Designing a minibinder against a COG3650 family protein

The target is a COG3650 family protein from Tabrizicola, and the sequence used may be one domain of it. The site is a patch of strands and loops that mixes arginines, aromatic side chains and exposed backbone.

Target sequence: MMRLATIMLLMSPLAVMAEDFPARYAVSGVSSDNVLNIRAAPGAGSARIGELGPDTTDIEVLGLSENGRWGRIGMPEGNGWVAMRYLARQDQPEGTVIPRPLSCRGTEPFWRIGLLSRGDIYERLGENPVDLDLVAERPGDNGYEADLSAPDGTGFSLVVARGTCLDGMSDREFGWTGTLRIGGQGQDETLQGCCTLDHRQGE

Starting binder, 75 residues: MRLIKSEDEFFDFAKERIPDLNDDDPDEAQAIYDFFDEQARKLGYRNIEELYENKDFERVIKEAEEYLEEYRRRR

Backbone model:
């Protein structure tokens, strides 16, 4: 009666992880005198709505087309599609939790927070930017959590979770929700927004 | 017998048969893939793999070479 059923269950989970989205990619296999076009729909015959240079990195892919050949990405005013053959998945550095760079923003009020390679920063329309210190980061149920502090001691708690998100500023669909709690004496403030891993280099 | 079950396998095969094919040019490569996919549908096949298993494939290869030349002229 020794563990035969347990062995059967160990075979299932390993095959699923190859399609984990959203994820960060770099352009690969494109010659220096060419570009990777961004299309309005999946397919080489679809209208070109933008382009990625051959050395572009930090592109977030939200998911695949039905046949798996095209990846959906963010654009300033919406979304587009690029051929997945010319994208290579980027590895996250060992010992990190949050896949930096990562940023979130919202519109009521207009705010944003960036967890960036050069440092963590909070901004709100009409106020000076605030440099933040990372206190802790951890995996969340469906994403990531970060605790940060401002120089004046104000606490920031960010929860990033997978989910379709529209920030009210464009037709662009995001793959992450962001909830930012800002604590001070008296009353906590909670802000809602969308997050992205897309921080393209070489624009 | 080669199986064409993925885009990478298709391009490995296509480069052998169409030596001028430049698969580090994404527009050209994807246009050629779409050409084969469309020819498969026109001929009543489910996909490129089924077309590859049929005698029509050799004719489609030759037509693809002509299509590529025309595609390059129009860029």
């Amino acid at each position: 009666m020794m563990r035969l059923a347990t062995i059967m269950l160990l075979m299932s989970p390993l095959a699923v992880m190859a399609e984990d989205f959203p994820a960060r990619y770099a352009v690969s296999g494109v010659s220096s005198d060419n570009v990777l076009n961004i299309r309005a729909a999946p397919g080489a015959g679809s209208a070109r709505i933008g382009e990625l240079g051959p050395d572009t990195t930090d592109i977030e892919v939200l998911g695949l087309s039905e046949n798996g050949r095209w990846g959906r990405i963010g654009m300033p005013e919406g979304n587009g599609w690029v051929a997945m053959r010319y994208l290579a998945r980027q590895d996250q550095p060992e010992g990190t939790v949050i896949p930096r760079p990562l940023s979130c923003r919202g519109t009521e009020p207009f705010w944003r927070i960036g967890l960036l390679s050069r440092g963590d920063i909070y901004e709100r329309l009409g106020e000076n930017p605030v440099d933040l210190d990372l206190v802790a980061e951890r995996p969340g149920d469906n994403g990531y959590e970060a605790d940060l502090s401002a120089p004046d001691g104000t606490g920031f708690s960010l929860v990033v979770a997978r989910g379709t998100c529209l920030d009210g500023m464009s037709d662009r669909e995001f793959g992450w929700t962001g909830t930012l709690r800002i604590g001070g004496q008296g009353q906590d403030e909670t802000l809602q927004g969308c997050c992205t891993l897309d921080h393209r280099q070489g624009e | 017998m080669r199986l064409i079950k993925s885009e990478d396998e298709f391009f490995d095969f296509a480069k052998e048969r169409i030596p001028d094919l430049n698969d580090d040019d994404p527009d050209e490569a994807q246009a050629i893939y779409d050409f084969f996919d469309e020819q498969a549908r026109k001929l009543g096949y489910r996909n490129i793999e089924e077309l590859y298993e049929n005698k029509d494939f050799e004719r489609v290869i030759k037509e693809a070479e002509e299509y590529l030349e025309e595609y390059r002229r129009r860029r």

The structures and outcomes here are all predictions, with no affinity measurement behind them.

At the start, binder helix 1 faces target R69 and R85. The following loop passes target S31 and N34, and helix 2 lies across target V30, L36, N37, R39, A44, R69, A83 and Y86. Every mutation is in the binder, and each mutant is made from, and compared with, the best design so far.

1. What does D34E do in helix 2? Prediction: it is expected to help. Binder D34 forms a salt bridge with target R69 and a hydrogen bond to the backbone of target A44. Glutamate keeps these and also packs against target G43 and A44, so its extra methylene probably gives a snugger fit with the same charge. Elsewhere, binder Q30 gains contact with target W70, while binder E7 stops packing against R69. D34E is carried forward.

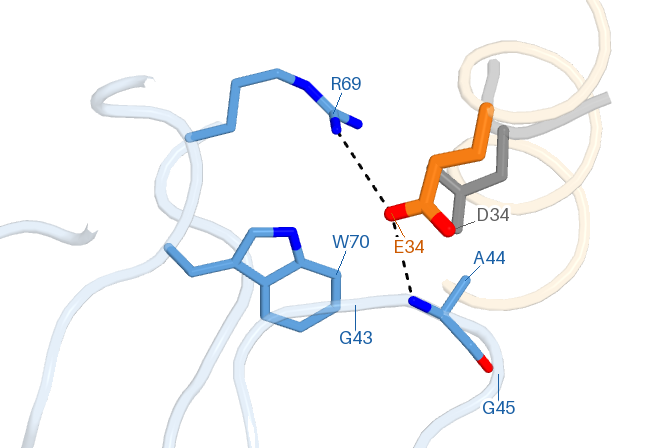
D34E, with the old side chain in gray, the new one in orange, and target G43, A44, G45, R69 and W70 in blue. Only one of the repeated predictions is pictured each time, with dashes for its possible hydrogen bonds; a bond that most other predictions lack is treated as absent in the text.

2. How does E7D/D25F/P26I fare? Prediction: this mutant binds far worse, and no reliable pose emerges. In helix 1, binder E7 had paired with target R69, and aspartate has less reach. Binder D25, in the loop, had touched target N34, and P26, at the start of helix 2, had nestled against target V30, L36 and Y86. Larger side chains may not fit there, but the mutations cannot be judged separately.

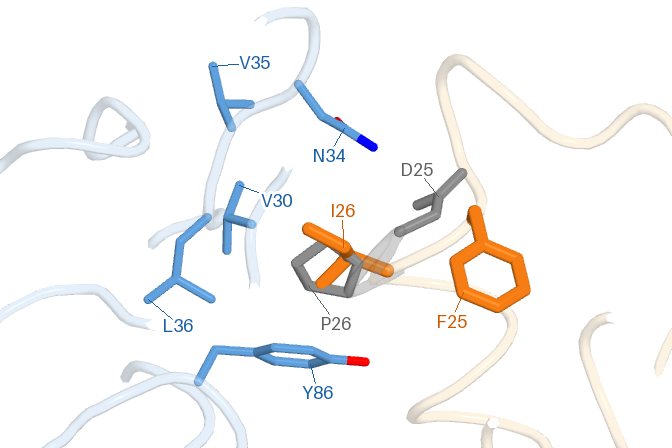
P26I and D25F beside target V30, N34, V35, L36 and Y86.

3. What follows from F11W/D27L/E34R? Prediction: binding is much worse. The binder moves to another surface, with its L27 against target F110, W111 and their neighbours, and its R34 hydrogen bonding to target E127 and N128. Binder W11 loses the contact F11 had with target R85. The original site probably loses its appeal without the acids: binder D27 had bonded to target N37 and R39, and E34 to target A44 and R69.

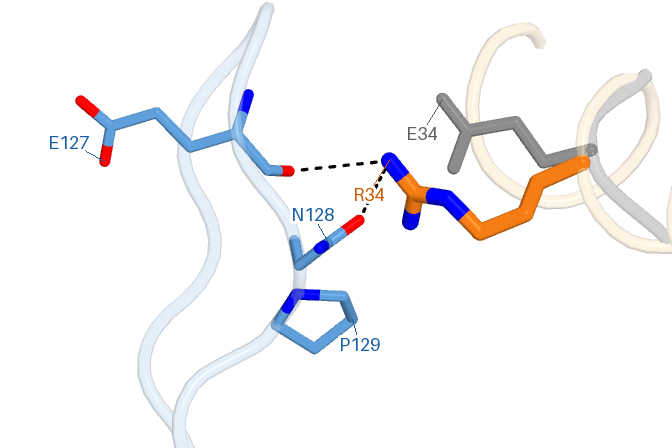
E34R with target E127, N128 and P129, the old binder overlaid on the new pose.

4. What about E7L alone? Prediction: it is expected to hurt badly, leaving the binder's placement uncertain. Binder E7 makes a salt bridge with target R69 and rests against target R85. Leucine offers a packing surface but no charge, which suggests that helix 1 needs an acid beside these arginines.

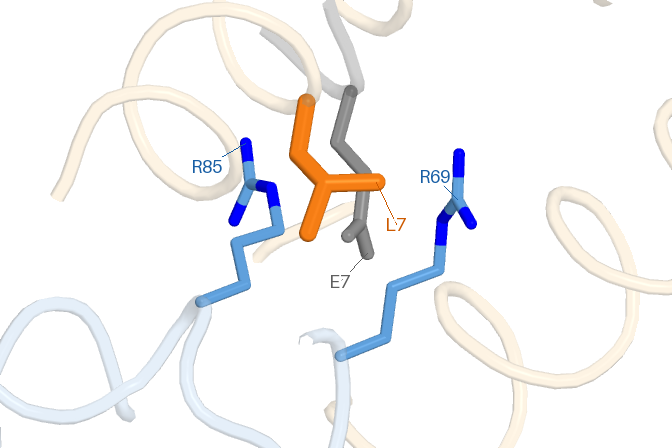
E7L near target R69 and R85.

5. And D8M, next along helix 1? Prediction: a large loss is expected. Binder D8 pairs with target R85, whereas methionine finds no lasting contact. The pose shifts, and a new salt bridge from binder D27 to target R48 does not compensate. The pairing with R85 appears to help hold the binder in position.

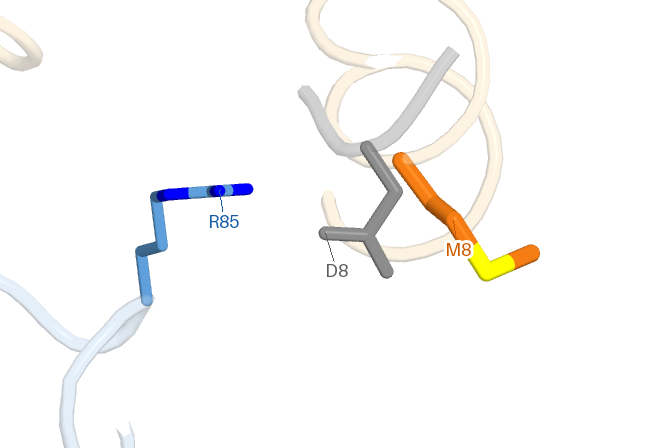
D8M near target R85.

6. How does F11E/P26W/D27Q compare? Prediction: it binds far worse, with no dependable pose. Binder F11 had leaned on target R85, P26 on target V30, L36 and Y86, and D27 had paired with target R39. Tryptophan may crowd the space that proline fills, and glutamine cannot form a salt bridge. Either could contribute, as could the new charge at position 11.

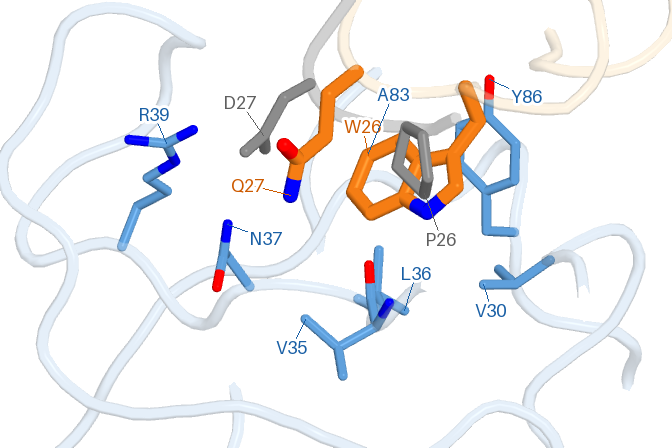
P26W and D27Q overlaid on the earlier pose, with target V30, L36, N37, R39 and Y86.

7. What does D23P/Q30M/Y33I do? Prediction: it is expected to help greatly. In the loop, binder P23 gives up the salt bridge to target R85 but keeps a backbone hydrogen bond to target Y86. In helix 2, M30 trades glutamine's hydrogen bond to target R69 for packing against it, and still touches target W70, A83 and Y86. Flexible, nonpolar methionine plausibly suits this largely aromatic patch. Binder I33 packs on R69, as tyrosine did.

Elsewhere, binder E34 gains contact with W70, D37 pairs with R69, and Y71 bonds to the backbone of target A44. Binder D24 leaves target S31, and E7 stops packing against R85. No single mutation can take the credit, and all three are carried forward.

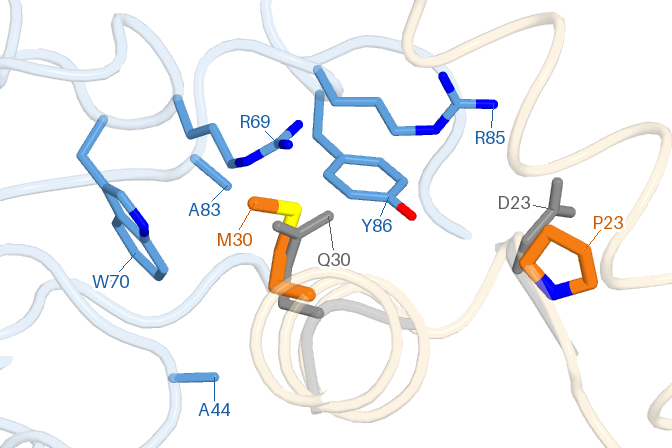
Q30M and D23P with target A44, R69, W70, A83, R85 and Y86.

8. What comes of L3I/F11L/N54G? Prediction: binding stays about the same. Binder positions 3 and 54 lie in loops and have no regular contact with the target. The smaller L11 only grazes target R85, and in a shifted pose binder M30 packs against that arginine. Binder P23 loses its bond to target Y86, and P26 leaves target L36. The gains and losses may cancel, and the mutant is not kept.

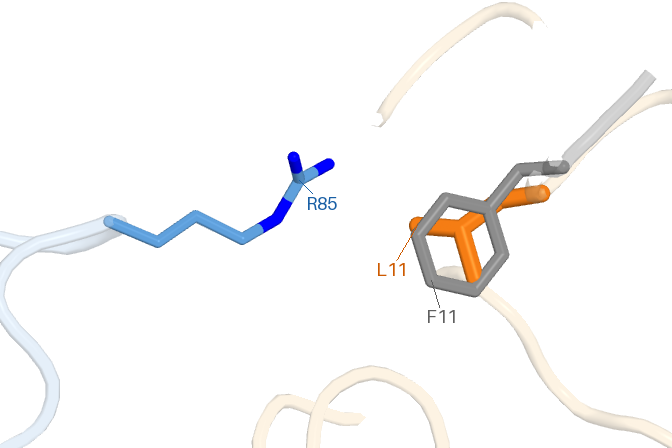
F11L near target R85, the old binder overlaid on the new pose.

9. What is the effect of F11Y/I33Y/E34D? Prediction: this mutant binds much worse. The tyrosines at binder positions 11 and 33 still pack on target R85 and R69, respectively. D34 keeps the bond to target A44 but loses glutamate's hydrogen bond and packing with target W70. Binder M30 and D37 also lose their hold on R69. A shorter acid fitting less well agrees with mutant 1, though the tyrosines may share the blame.

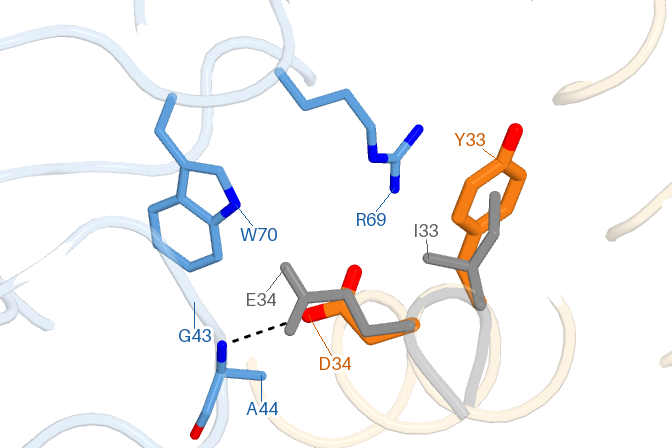
E34D and I33Y with target G43, A44, R69 and W70.

10. How does A31P/I33V/R75K fare? Prediction: it is expected to hurt. Binder P31 packs more closely on target A44, V33 still touches target R69, and K75, at the chain's end, loses a faint contact with target R48. The binder's loop regains target S31 and N34. However, the salt bridges from binder E7 to R69 and D8 to target R85 disappear, as does M30's packing on R69. Proline may distort helix 2, though it is not tested alone.

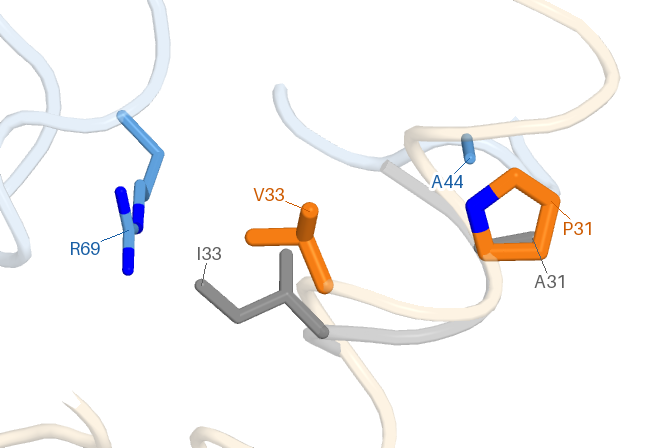
I33V and A31P beside target A44 and R69.

11. What does Y67H do in helix 4? Prediction: essentially nothing changes. Neither tyrosine nor histidine at this binder position stays in touch with the target, which probably explains the tolerance. The best design so far keeps Y67.

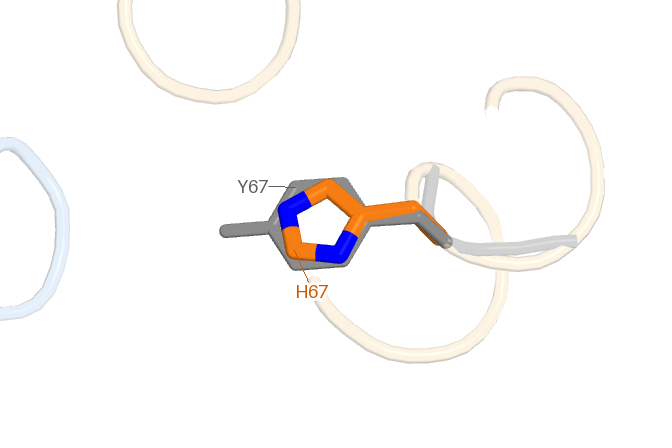
Y67H, with no target residue near enough to be drawn.

12. What follows from E7K/P23L/D37L? Prediction: binding is far worse, and the pose cannot be settled. Binder E7 and D37 had each paired with target R69. Lysine brings a like charge toward that arginine and leucine removes an opposite one, a likely cost given mutant 4. Binder P23 had bonded to target Y86 through its backbone, and the part played by its replacement is unclear.

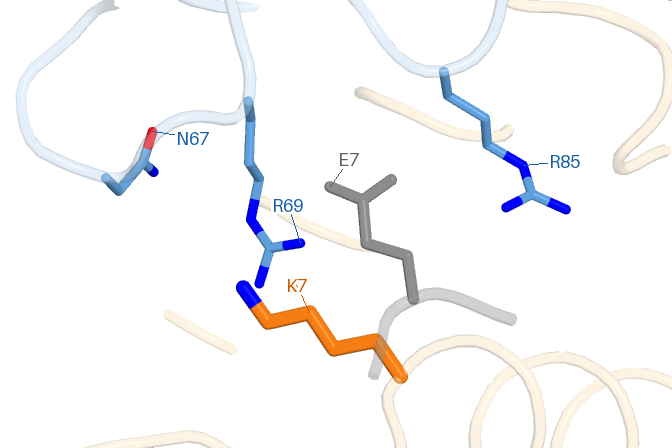
E7K overlaid on the earlier pose, with target N67, R69 and R85.

13. What about E34N/D37Y/R75Q? Prediction: it is expected to hurt severely, with no trustworthy pose. Asparagine is shorter than binder E34, which had bonded to target A44 and W70, and tyrosine cannot replace D37's salt bridge to target R69. Binder R75 had only brushed target R48, so losing the helix 2 acids is the likelier cause.

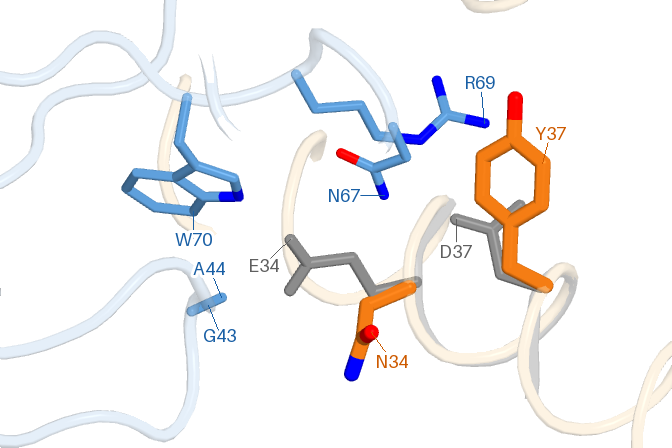
E34N and D37Y overlaid on the earlier pose, with target G43, A44, N67, R69 and W70.

14. How does F11L/A14V/R72I compare? Prediction: this mutant binds better. As in mutant 8, binder L11 draws back from target R85 and the pose shifts. Binder M30 gains R85, while P23 loses its bond to target Y86 and P26 leaves target L36. F11L, common to both mutants, probably causes the shift, but it brought no gain in that earlier company. Binder V14 in helix 1 and I72 in helix 4 make no steady target contact, so the contacts do not explain the improvement. All three mutations are carried forward.

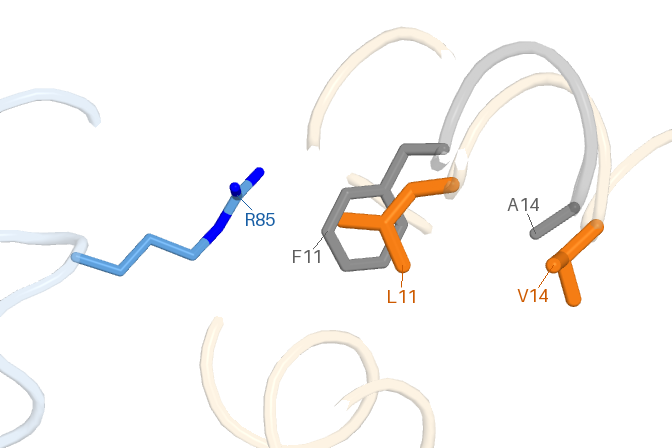
F11L and A14V with target R85, the old binder overlaid on the new pose.

15. What does E7D/E49W/Y71F do? Prediction: it is expected to hurt. Binder E7 now bridges target R69 and R85, whereas the shorter D7 reaches only R69. Binder Y71 had hydrogen bonded to target R39 and the backbone of A44; lacking the hydroxyl, F71 merely grazes A44. In helix 3, W49 loses glutamate's faint contacts with target R3 and T6. The pose shifts, and the lost polar bonds are the probable cost.

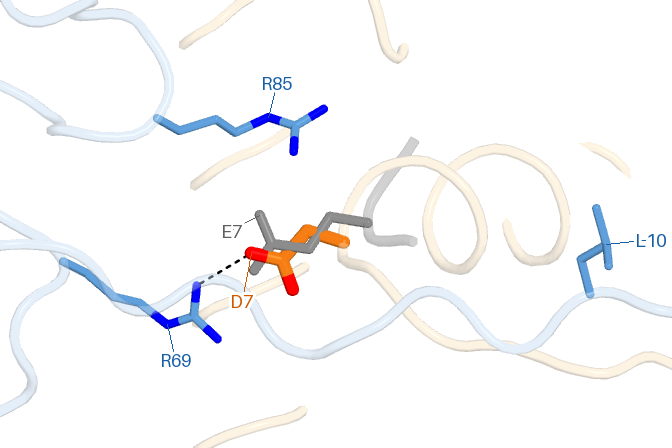
E7D beside target L10, R69 and R85.

16. What comes of L11W/E34I/D37W? Prediction: binding is much worse, and no convincing pose is found. Isoleucine cannot make binder E34's hydrogen bonds to target A44 and W70, and tryptophan cannot make D37's salt bridge to target R69. Binder W11 also adds bulk near target R85. Nonpolar side chains seem a poor exchange for these acids, although the effects are not separated.

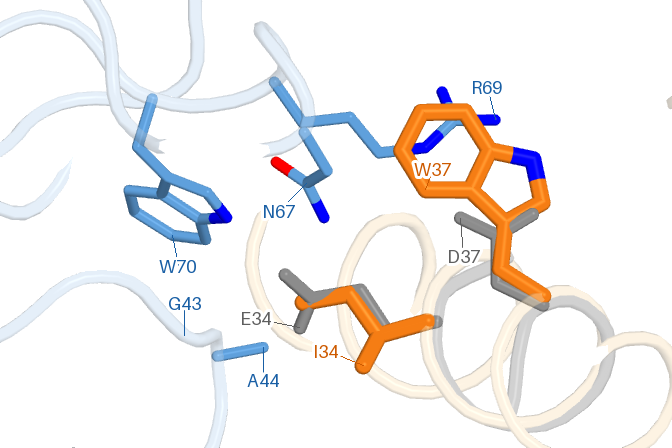
D37W and E34I overlaid on the earlier pose, with target G43, A44, N67, R69 and W70.

The best design overall is mutant 14, which carries F11L/A14V/D23P/Q30M/Y33I/D34E/R72I. It is predicted to bind far better than the starting binder, and its interface is modelled with confidence.

Final binder: MRLIKSEDEFLDFVKERIPDLNPDDPDEAMAIIEFFDEQARKLGYRNIEELYENKDFERVIKEAEEYLEEYIRRR

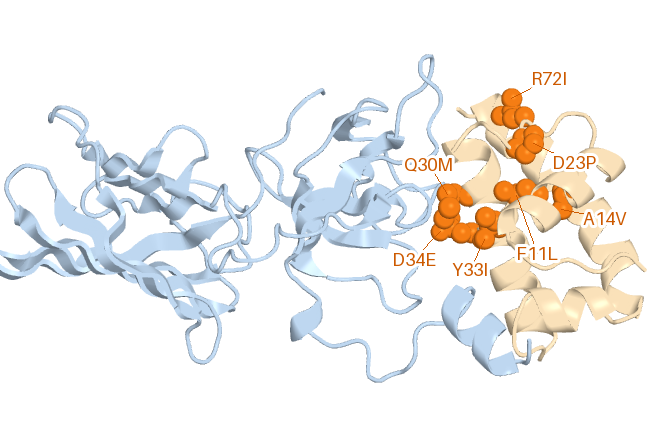
The final complex, with the target in pale blue, the binder in pale orange and the side chains that differ from the start as orange spheres.

What does this target want from a binder? The predictions favor acids facing its arginines: binder E7 toward target R69 and R85, D8 toward R85, D27 toward R39 and N37, and D37 toward R69. At binder position 34, they favor glutamate over aspartate, with the reach to bond to target W70 and the A44 backbone. Single mutations support the choices at positions 7, 8 and 34, while the rest depend on combined changes.

Among these polar contacts, the predictions favor modest nonpolar side chains: binder P26 against target V30 and Y86, M30 against target W70, A83, Y86 and the flanking arginines, and I33 against R69 and R85. Binder Y71 adds a hydroxyl for target R39 and A44. The changes to avoid are neutralizing, reversing or shortening the interface acids and, less certainly, putting bulky residues at binder positions 11 and 26 or a proline within helix 2.